Reading mutations in a minibinder against a thioester hydrolase

The target is a YbgC/YbaW family acyl-CoA thioester hydrolase from Bacillales: MIRTEARYDLDMIVTWGDCDAAGISYYAKNFDWFTNGRMRLLESYGLPYMSAFHHQGISLVCLTADCQYKKMLRPEERVTLSTWISSLTRSRMAFSYQLYKEGGVLAAEGMTTHAYVDEHGQPVNLEKRHPELWNQLTETHRQRSEQVREGGGSTHA

The starting minibinder is: SRPLGPDRVRLPVRFERISPNEVDVFIRSPLITREKVDRVRRDMLPEGVELELRPDGEVVLYIRSDRPIDLPHAGRDIIHFLFRP

Co-folded model of the target and the binder:
């Protein structure tokens, strides 16, 4: 598969705590891993979620989530989670995820969409509410997307 | 024939937030059997959760709570049971 997005890759090891008594990973652990990948991607943009969003009075509220898991995972397997922003607007941010086993085998993939809300749970326009956050987010996203195009399909971790 | 690629509306699990306290979960898998669904109805539905088995084999969980629901984790035990071989 040719990668065309600015991806953040997170390497992990499946633990016994991620798995049921038969040694098969819980389906829901994929969403926990997606959350970690999303938070690490934002941190790599210079925008750690707690300091850049939460403490500024903005929450990312999940509106939709989906996942297809294709391969079961077992304890001690090494996996790589690729996460990227797949849609970015003044009102919403969407993330896409692909989880790979060793050898590049796709084990799971998914998407989450989020709204920006204030401390009262009301939707906000991010550019109007926090113009410097919006500018950093969009400029970083633009620069990383250009790096993928200029690198001939190279991916970043 | 169609190009290969995922169709998001046909994914095995899809969550939709209706309100802070209401989430619908749409579940599809060839591993889901009538026996599993019957067992979920008997033994595994917490208060505030209703299950619909649609004619096309899709299972829908209607989840309602006194507290805001963490969307990606709603119904996780039921989903895990339905997907076990």

Every structure and binding outcome here comes from prediction, and none has been measured.

On the binder's first strand, Val13 rests on target Tyr27 and pairs its backbone with Cys67, while Arg14 lies against target Asp66. Are Val13Phe and Arg14Tyr together likely to hurt the interaction? Yes, they likely do, and the starting design remains the incumbent, the best so far. The mutant cannot be placed reliably. The rings may crowd the paired strands, but neither can be blamed alone.

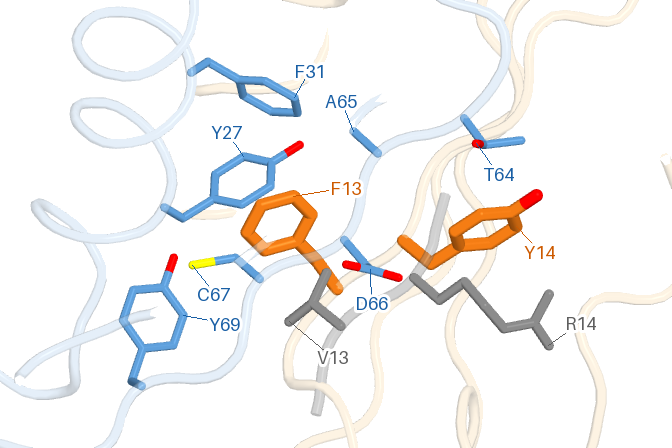
Val13Phe and Arg14Tyr near target Tyr27, Asp66 and Cys67, with old side chains gray, new ones orange and target residues blue. Dashes in these pictures mark polar contacts in a single prediction; only those that persist from model to model count as bonds in the text.

Binder Phe15, on the same strand, touches target Phe31 and Ala65, and Phe83, in the binder's second helix, touches target Tyr27. Does the Phe15Leu and Phe83Met mutant retain less predicted affinity than the incumbent? No, it holds far more and becomes the incumbent. Leu15 keeps the old contacts, Met83 only grazes Tyr27, and binder Leu71 gains Ala65. Slimmer, more flexible hydrophobic side chains may seat better, though their separate shares are unknown.

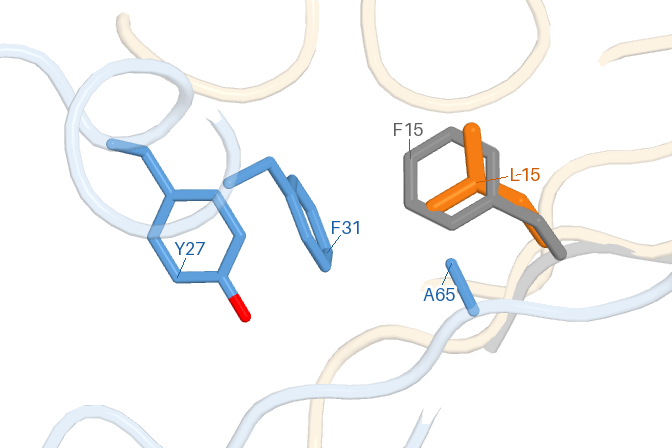
Phe15Leu beside target Tyr27, Phe31 and Ala65.

Leu71, in a binder loop, lies along the target strand from Cys62 to Ala65. Is Leu71Lys predicted to strengthen or weaken binding? It is predicted to weaken it greatly and is dropped. No dependable complex emerges, perhaps because this spot would partly bury lysine's charge without a partner.

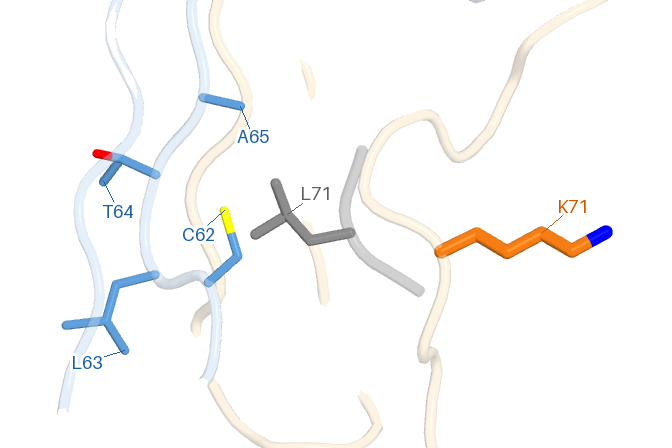
Leu71Lys, laid onto the incumbent's pose, beside target Cys62 to Ala65.

Binder Glu16, on the first strand, only brushes target Leu63 and Thr64. Is Glu16Leu likely to hurt the interaction? No, it probably stays about the same, and Glu16 is kept. Leucine brushes the same residues, apparently too lightly for its hydrophobicity to pay.

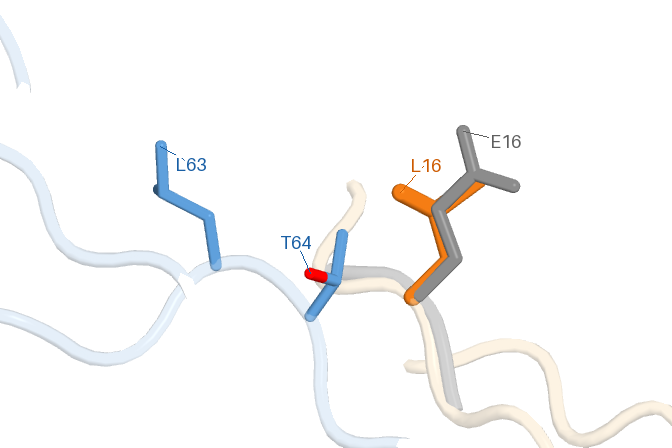
Glu16Leu beside target Leu63 and Thr64.

Binder Leu15 sits against target Phe31 and Ala65, pairing its backbone with the latter. Does Leu15Val retain less predicted affinity than the incumbent? Yes, far less, so leucine stays. The mutant's placement is uncertain. Valine suits strands, but it is shorter than leucine or phenylalanine and may fail to reach Phe31.

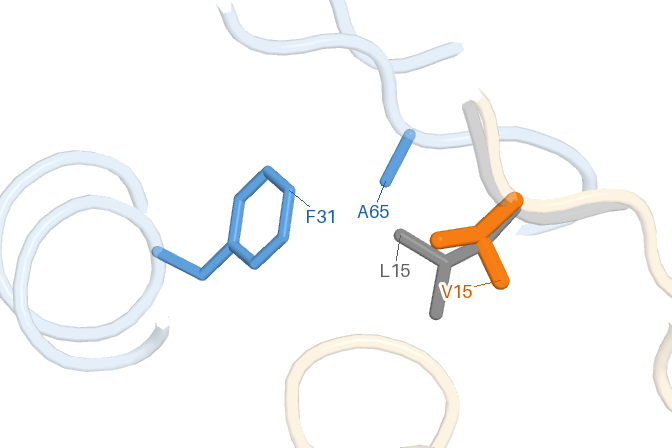
Leu15Val beside target Phe31 and Ala65.

Binder strand residue Arg17 lies on target Val61 and Leu63 and hydrogen-bonds to the Cys62 backbone, while binder Leu71 covers target Cys62 to Ala65. Are Arg17Leu and Leu71Gln predicted to strengthen or weaken binding? They are predicted to weaken it sharply, and neither is kept. No trustworthy pose results. Losing arginine's hydrogen bond or making position 71 polar could each be responsible.

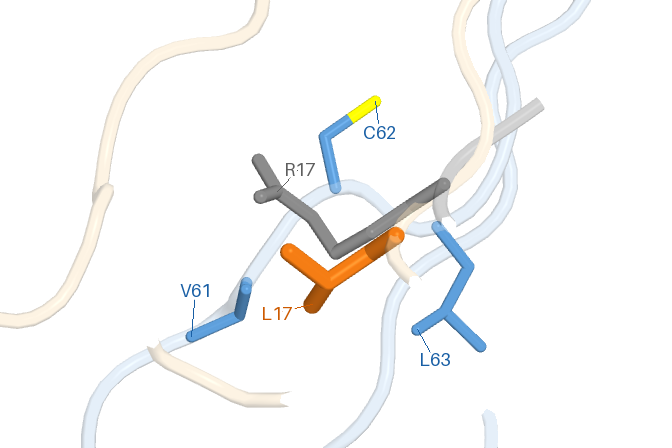
Arg17Leu beside target Val61, Cys62 and Leu63.

Binder Arg14 meets target Asp66, and Arg17 meets target Val61 to Leu63. Would Arg14Ile with Arg17Val be likely to hurt the interaction? Yes, the predicted loss is large, and the incumbent stands. The binder finds no convincing position. Both mutations remove reach and positive charge, so this pair cannot show which arginine matters.

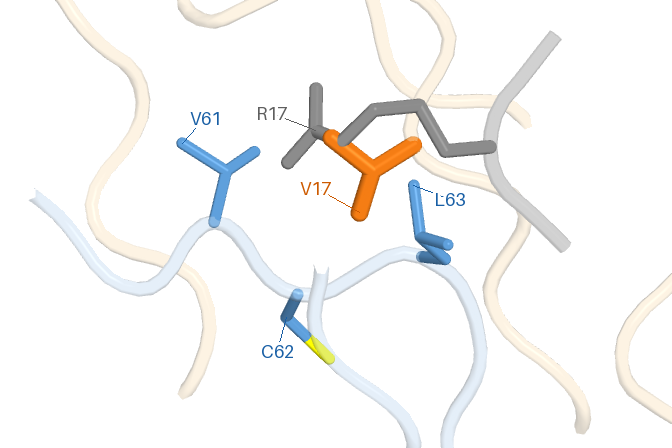
Arg17Val beside target Val61, Cys62 and Leu63.

Arg8, in a binder loop, has no lasting contact with the target. Does Arg8Glu retain less predicted affinity than the incumbent? No, it holds more and takes over. Glu8 only skims target Lys70, but binder Asp7 and Val9 gain backbone hydrogen bonds to target Met72 and Lys70 respectively, and Val9 meets target Tyr69. Reversing the charge plausibly lets the loop approach the target's positive Lys70 and Lys71.

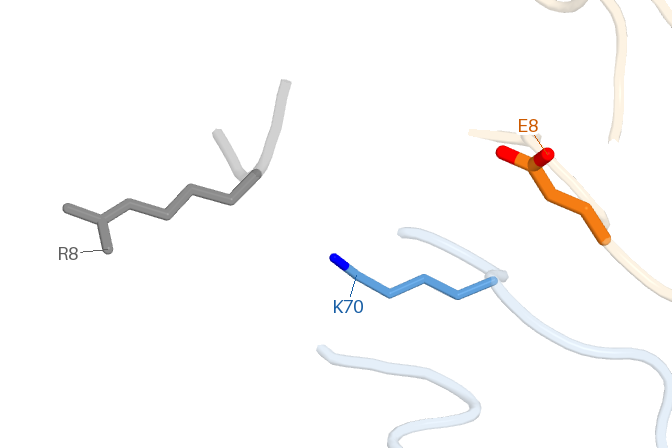
Arg8Glu near target Lys70, with the old binder laid onto the new pose.

Binder Arg17 still bonds to the backbone of target Cys62 and lies against Leu63. Is Arg17Val alone predicted to strengthen or weaken binding? It is predicted to weaken it severely, so arginine stays. There is no reliable pose to inspect, but this time the mutation is isolated. Valine's short side chain cannot hydrogen-bond, which probably loosens this end of the strand.

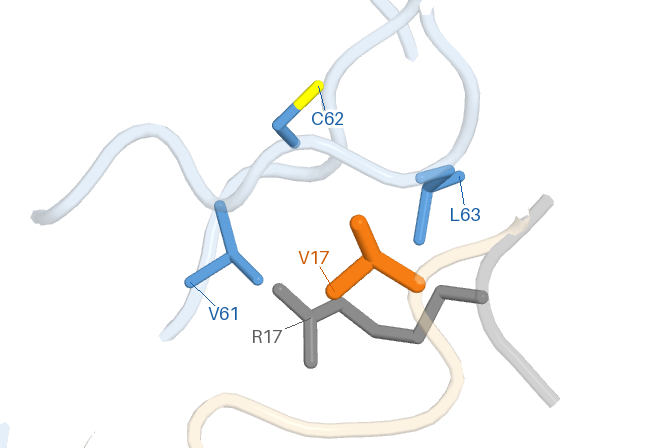
Arg17Val next to target Val61, Cys62 and Leu63.

Pro12, on the binder's first strand, hardly touches target Cys67 and Gln68. Is Pro12Thr likely to hurt the interaction? No, it is expected to help greatly and is carried forward. Thr12 touches just as lightly, but other contacts shift: binder Val13 trades target Tyr27 for Tyr69, binder His80 gains Tyr27, and binder Met83 loses Tyr69. Proline restricts the backbone and lacks an amide hydrogen, so threonine probably allows a more regular strand.

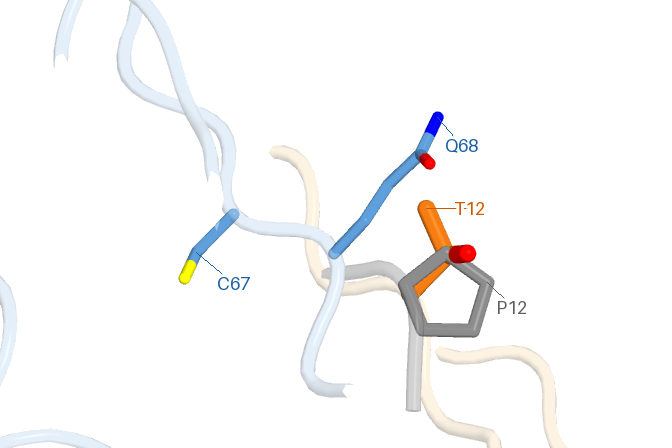
Pro12Thr beside target Cys67 and Gln68.

Binder Leu15 contacts target Phe31 and Ala65, and His73, in a binder loop, hydrogen-bonds to target Asp32. Does Leu15Phe with His73Tyr retain less predicted affinity than the incumbent? Yes, it retains less and is set aside. Phe15 adds target Tyr27, and Tyr73 keeps the Asp32 bond while adding target Ala28. However, binder Leu11 and His80 lose Tyr27, and Val13 loses target Tyr69. Either larger ring may be displacing useful packing.

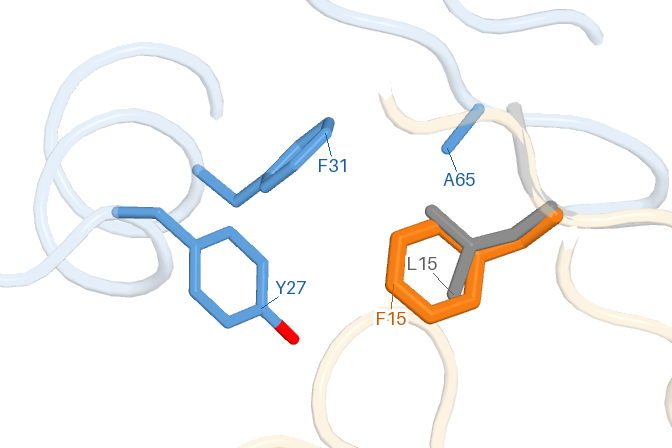
Leu15Phe beside target Tyr27, Phe31 and Ala65.

Binder strand residue Leu11 touches target Tyr27 and Tyr69, while Leu15 touches target Phe31 and Ala65. Are Leu11Phe and Leu15Phe predicted to strengthen or weaken binding? Neither, as predicted binding stays about level, and both leucines remain. Phe11 keeps Tyr69 but gives up Tyr27, which Phe15 picks up. These changes may offset each other, so phenylalanine at 15 need not always be costly.

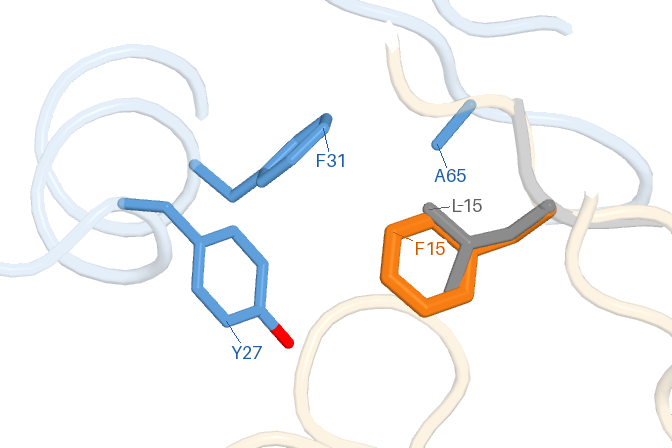
Leu15Phe with target Tyr27, Phe31 and Ala65.

Binder loop residue Val9 touches target Tyr27, Tyr69, Lys71 and Met72 and pairs its backbone with Lys70. Is Val9Leu likely to hurt the interaction? No, it probably stays much the same, and valine is kept. Leucine preserves these contacts and adds packing against Lys70, suggesting that valine is already large enough.

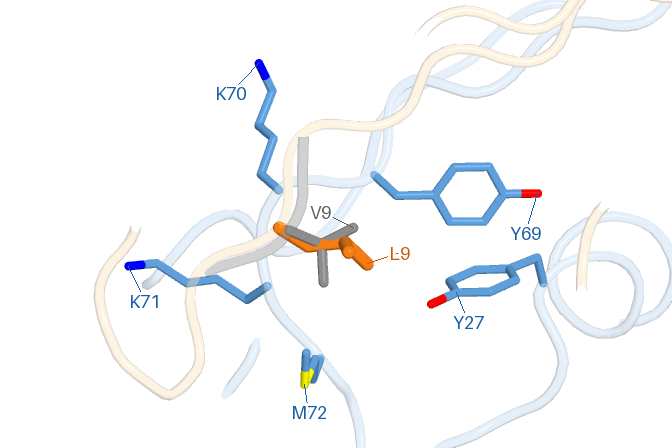
Val9Leu among target Tyr27 and Tyr69 to Met72.

In a binder loop, Leu71 now touches target Cys62 and Leu63, and Pro72 rests on target Phe31. Does Leu71Trp with Pro72Lys retain less predicted affinity than the incumbent? No, it retains about the same, and the incumbent stays. Trp71 touches target Cys62 and Ala65. Lys72 keeps Phe31 and adds a salt bridge to target Asp32 and a hydrogen bond to Thr35. Binder Arg17 loses its bond to Cys62, which may cancel those gains.

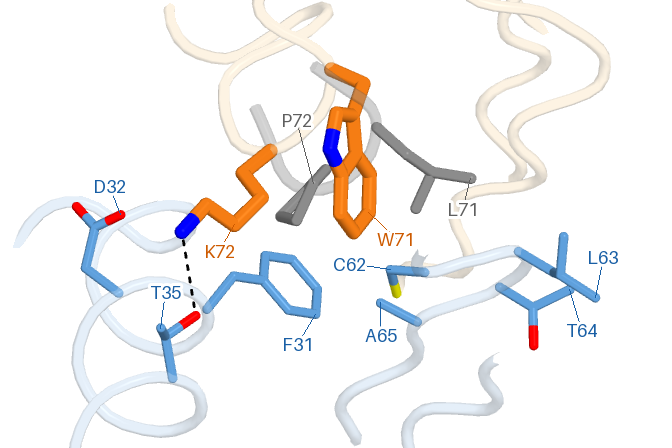
Leu71Trp and Pro72Lys near target Phe31, Asp32, Thr35 and Cys62 to Ala65.

Binder loop residue Arg10 grazes target Tyr69, and its neighbor Leu11 lies against target Tyr27 and Tyr69. Are Arg10Gly and Leu11Lys predicted to strengthen or weaken binding? They are predicted to strengthen it, giving a new incumbent. Gly10 makes no stable contact, while Lys11 keeps leucine's contacts and hydrogen-bonds to Tyr27. Binder Glu8 settles on both tyrosines and also bonds to Tyr27, although Asp7 loses its bond to target Met72. Glycine may free the loop, and lysine offers a hydrocarbon stem with a polar tip, but the credit cannot be divided.

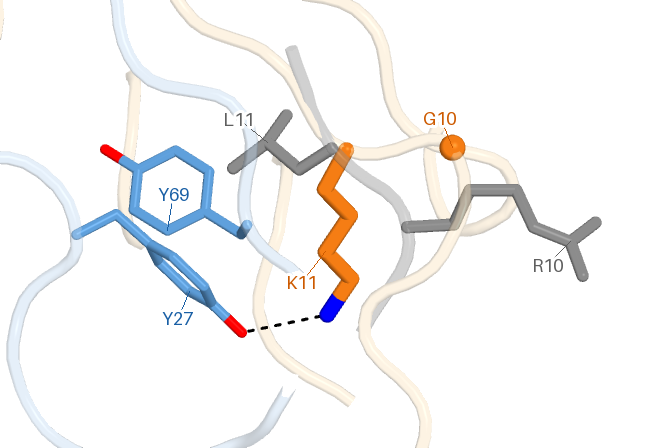
Arg10Gly and Leu11Lys beside target Tyr27 and Tyr69.

His80, in the binder's second helix, hydrogen-bonds to target Asp20 and touches Tyr26 and Tyr27. Is His80Arg likely to hurt the interaction? Yes, it likely does, and histidine stays. Arg80 bonds to Tyr26 but loses Asp20, and binder Glu8 leaves target Tyr27 and Tyr69. Despite its complementary charge, arginine may be too long to meet this aspartate.

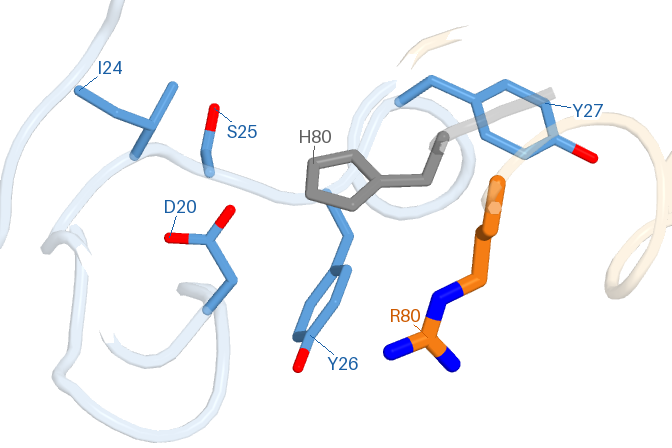
His80Arg beside target Asp20, Tyr26 and Tyr27.

Binder Leu15 rests on target Phe31, while Arg76, in the binder's second helix, skims target Ala28. Does Leu15Phe with Arg76Glu retain less predicted affinity than the incumbent? Yes, it retains less, and neither mutation is kept. Phe15 adds packing on target Tyr27 and Ala65, and Glu76 meets Tyr27 and Ala28, but binder Glu8 again loses its hold on the tyrosines. Crowding around Tyr27 by either mutation is a possible cause.

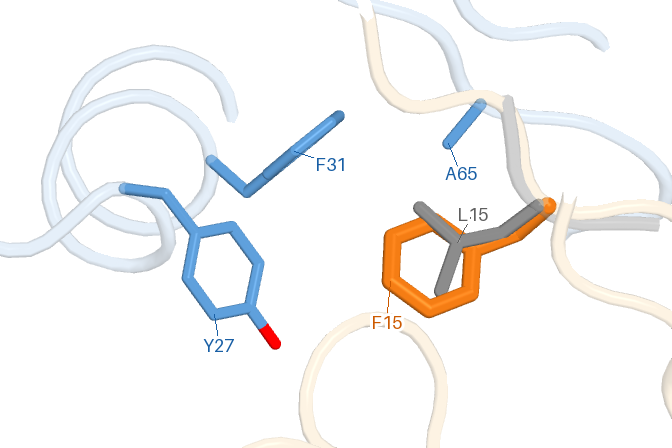
Leu15Phe near target Tyr27, Phe31 and Ala65.

The best design overall carries Arg8Glu, Arg10Gly, Leu11Lys, Pro12Thr, Phe15Leu and Phe83Met. It has a confidently modelled interface and is predicted to bind far better than the start: SRPLGPDEVGKTVRLERISPNEVDVFIRSPLITREKVDRVRRDMLPEGVELELRPDGEVVLYIRSDRPIDLPHAGRDIIHFLMRP

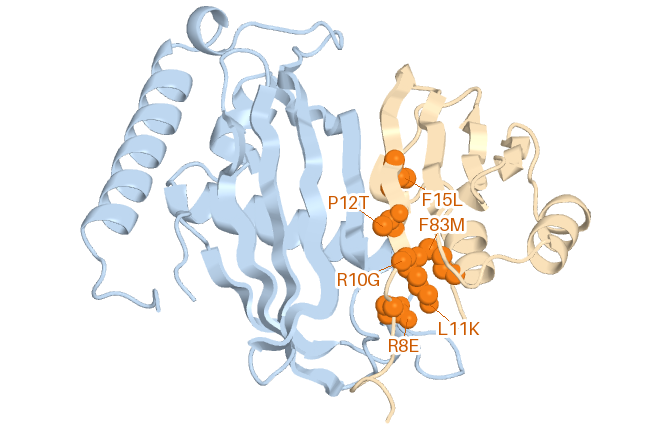
The final complex, with the target pale blue, the binder pale orange and side chains that differ from the start as orange spheres.

Against this target, the predictions favor a regular binder strand whose positions 11, 13, 15 and 17 pair with the backbones of target Tyr69, Cys67, Ala65 and Leu63. They prefer threonine over proline at 12, leucine at 15 against target Phe31, and arginine at 17 to reach the target backbone at Cys62. The preceding binder loop does best with glutamate at 8, near the target's lysines, and with Gly10 and Lys11 together. Elsewhere on the binder, they favor a hydrophobic residue at 71, histidine at 80 for target Asp20, and methionine at 83, whose benefit is not separated from that of Leu15.

The predictions argue against valine at binder positions 15 or 17, lysine at 71, arginine at 80, and aromatic rings at 13 and 14 together. They also give little reward for extra bulk, whose new contacts often come at the expense of existing ones around target Tyr27.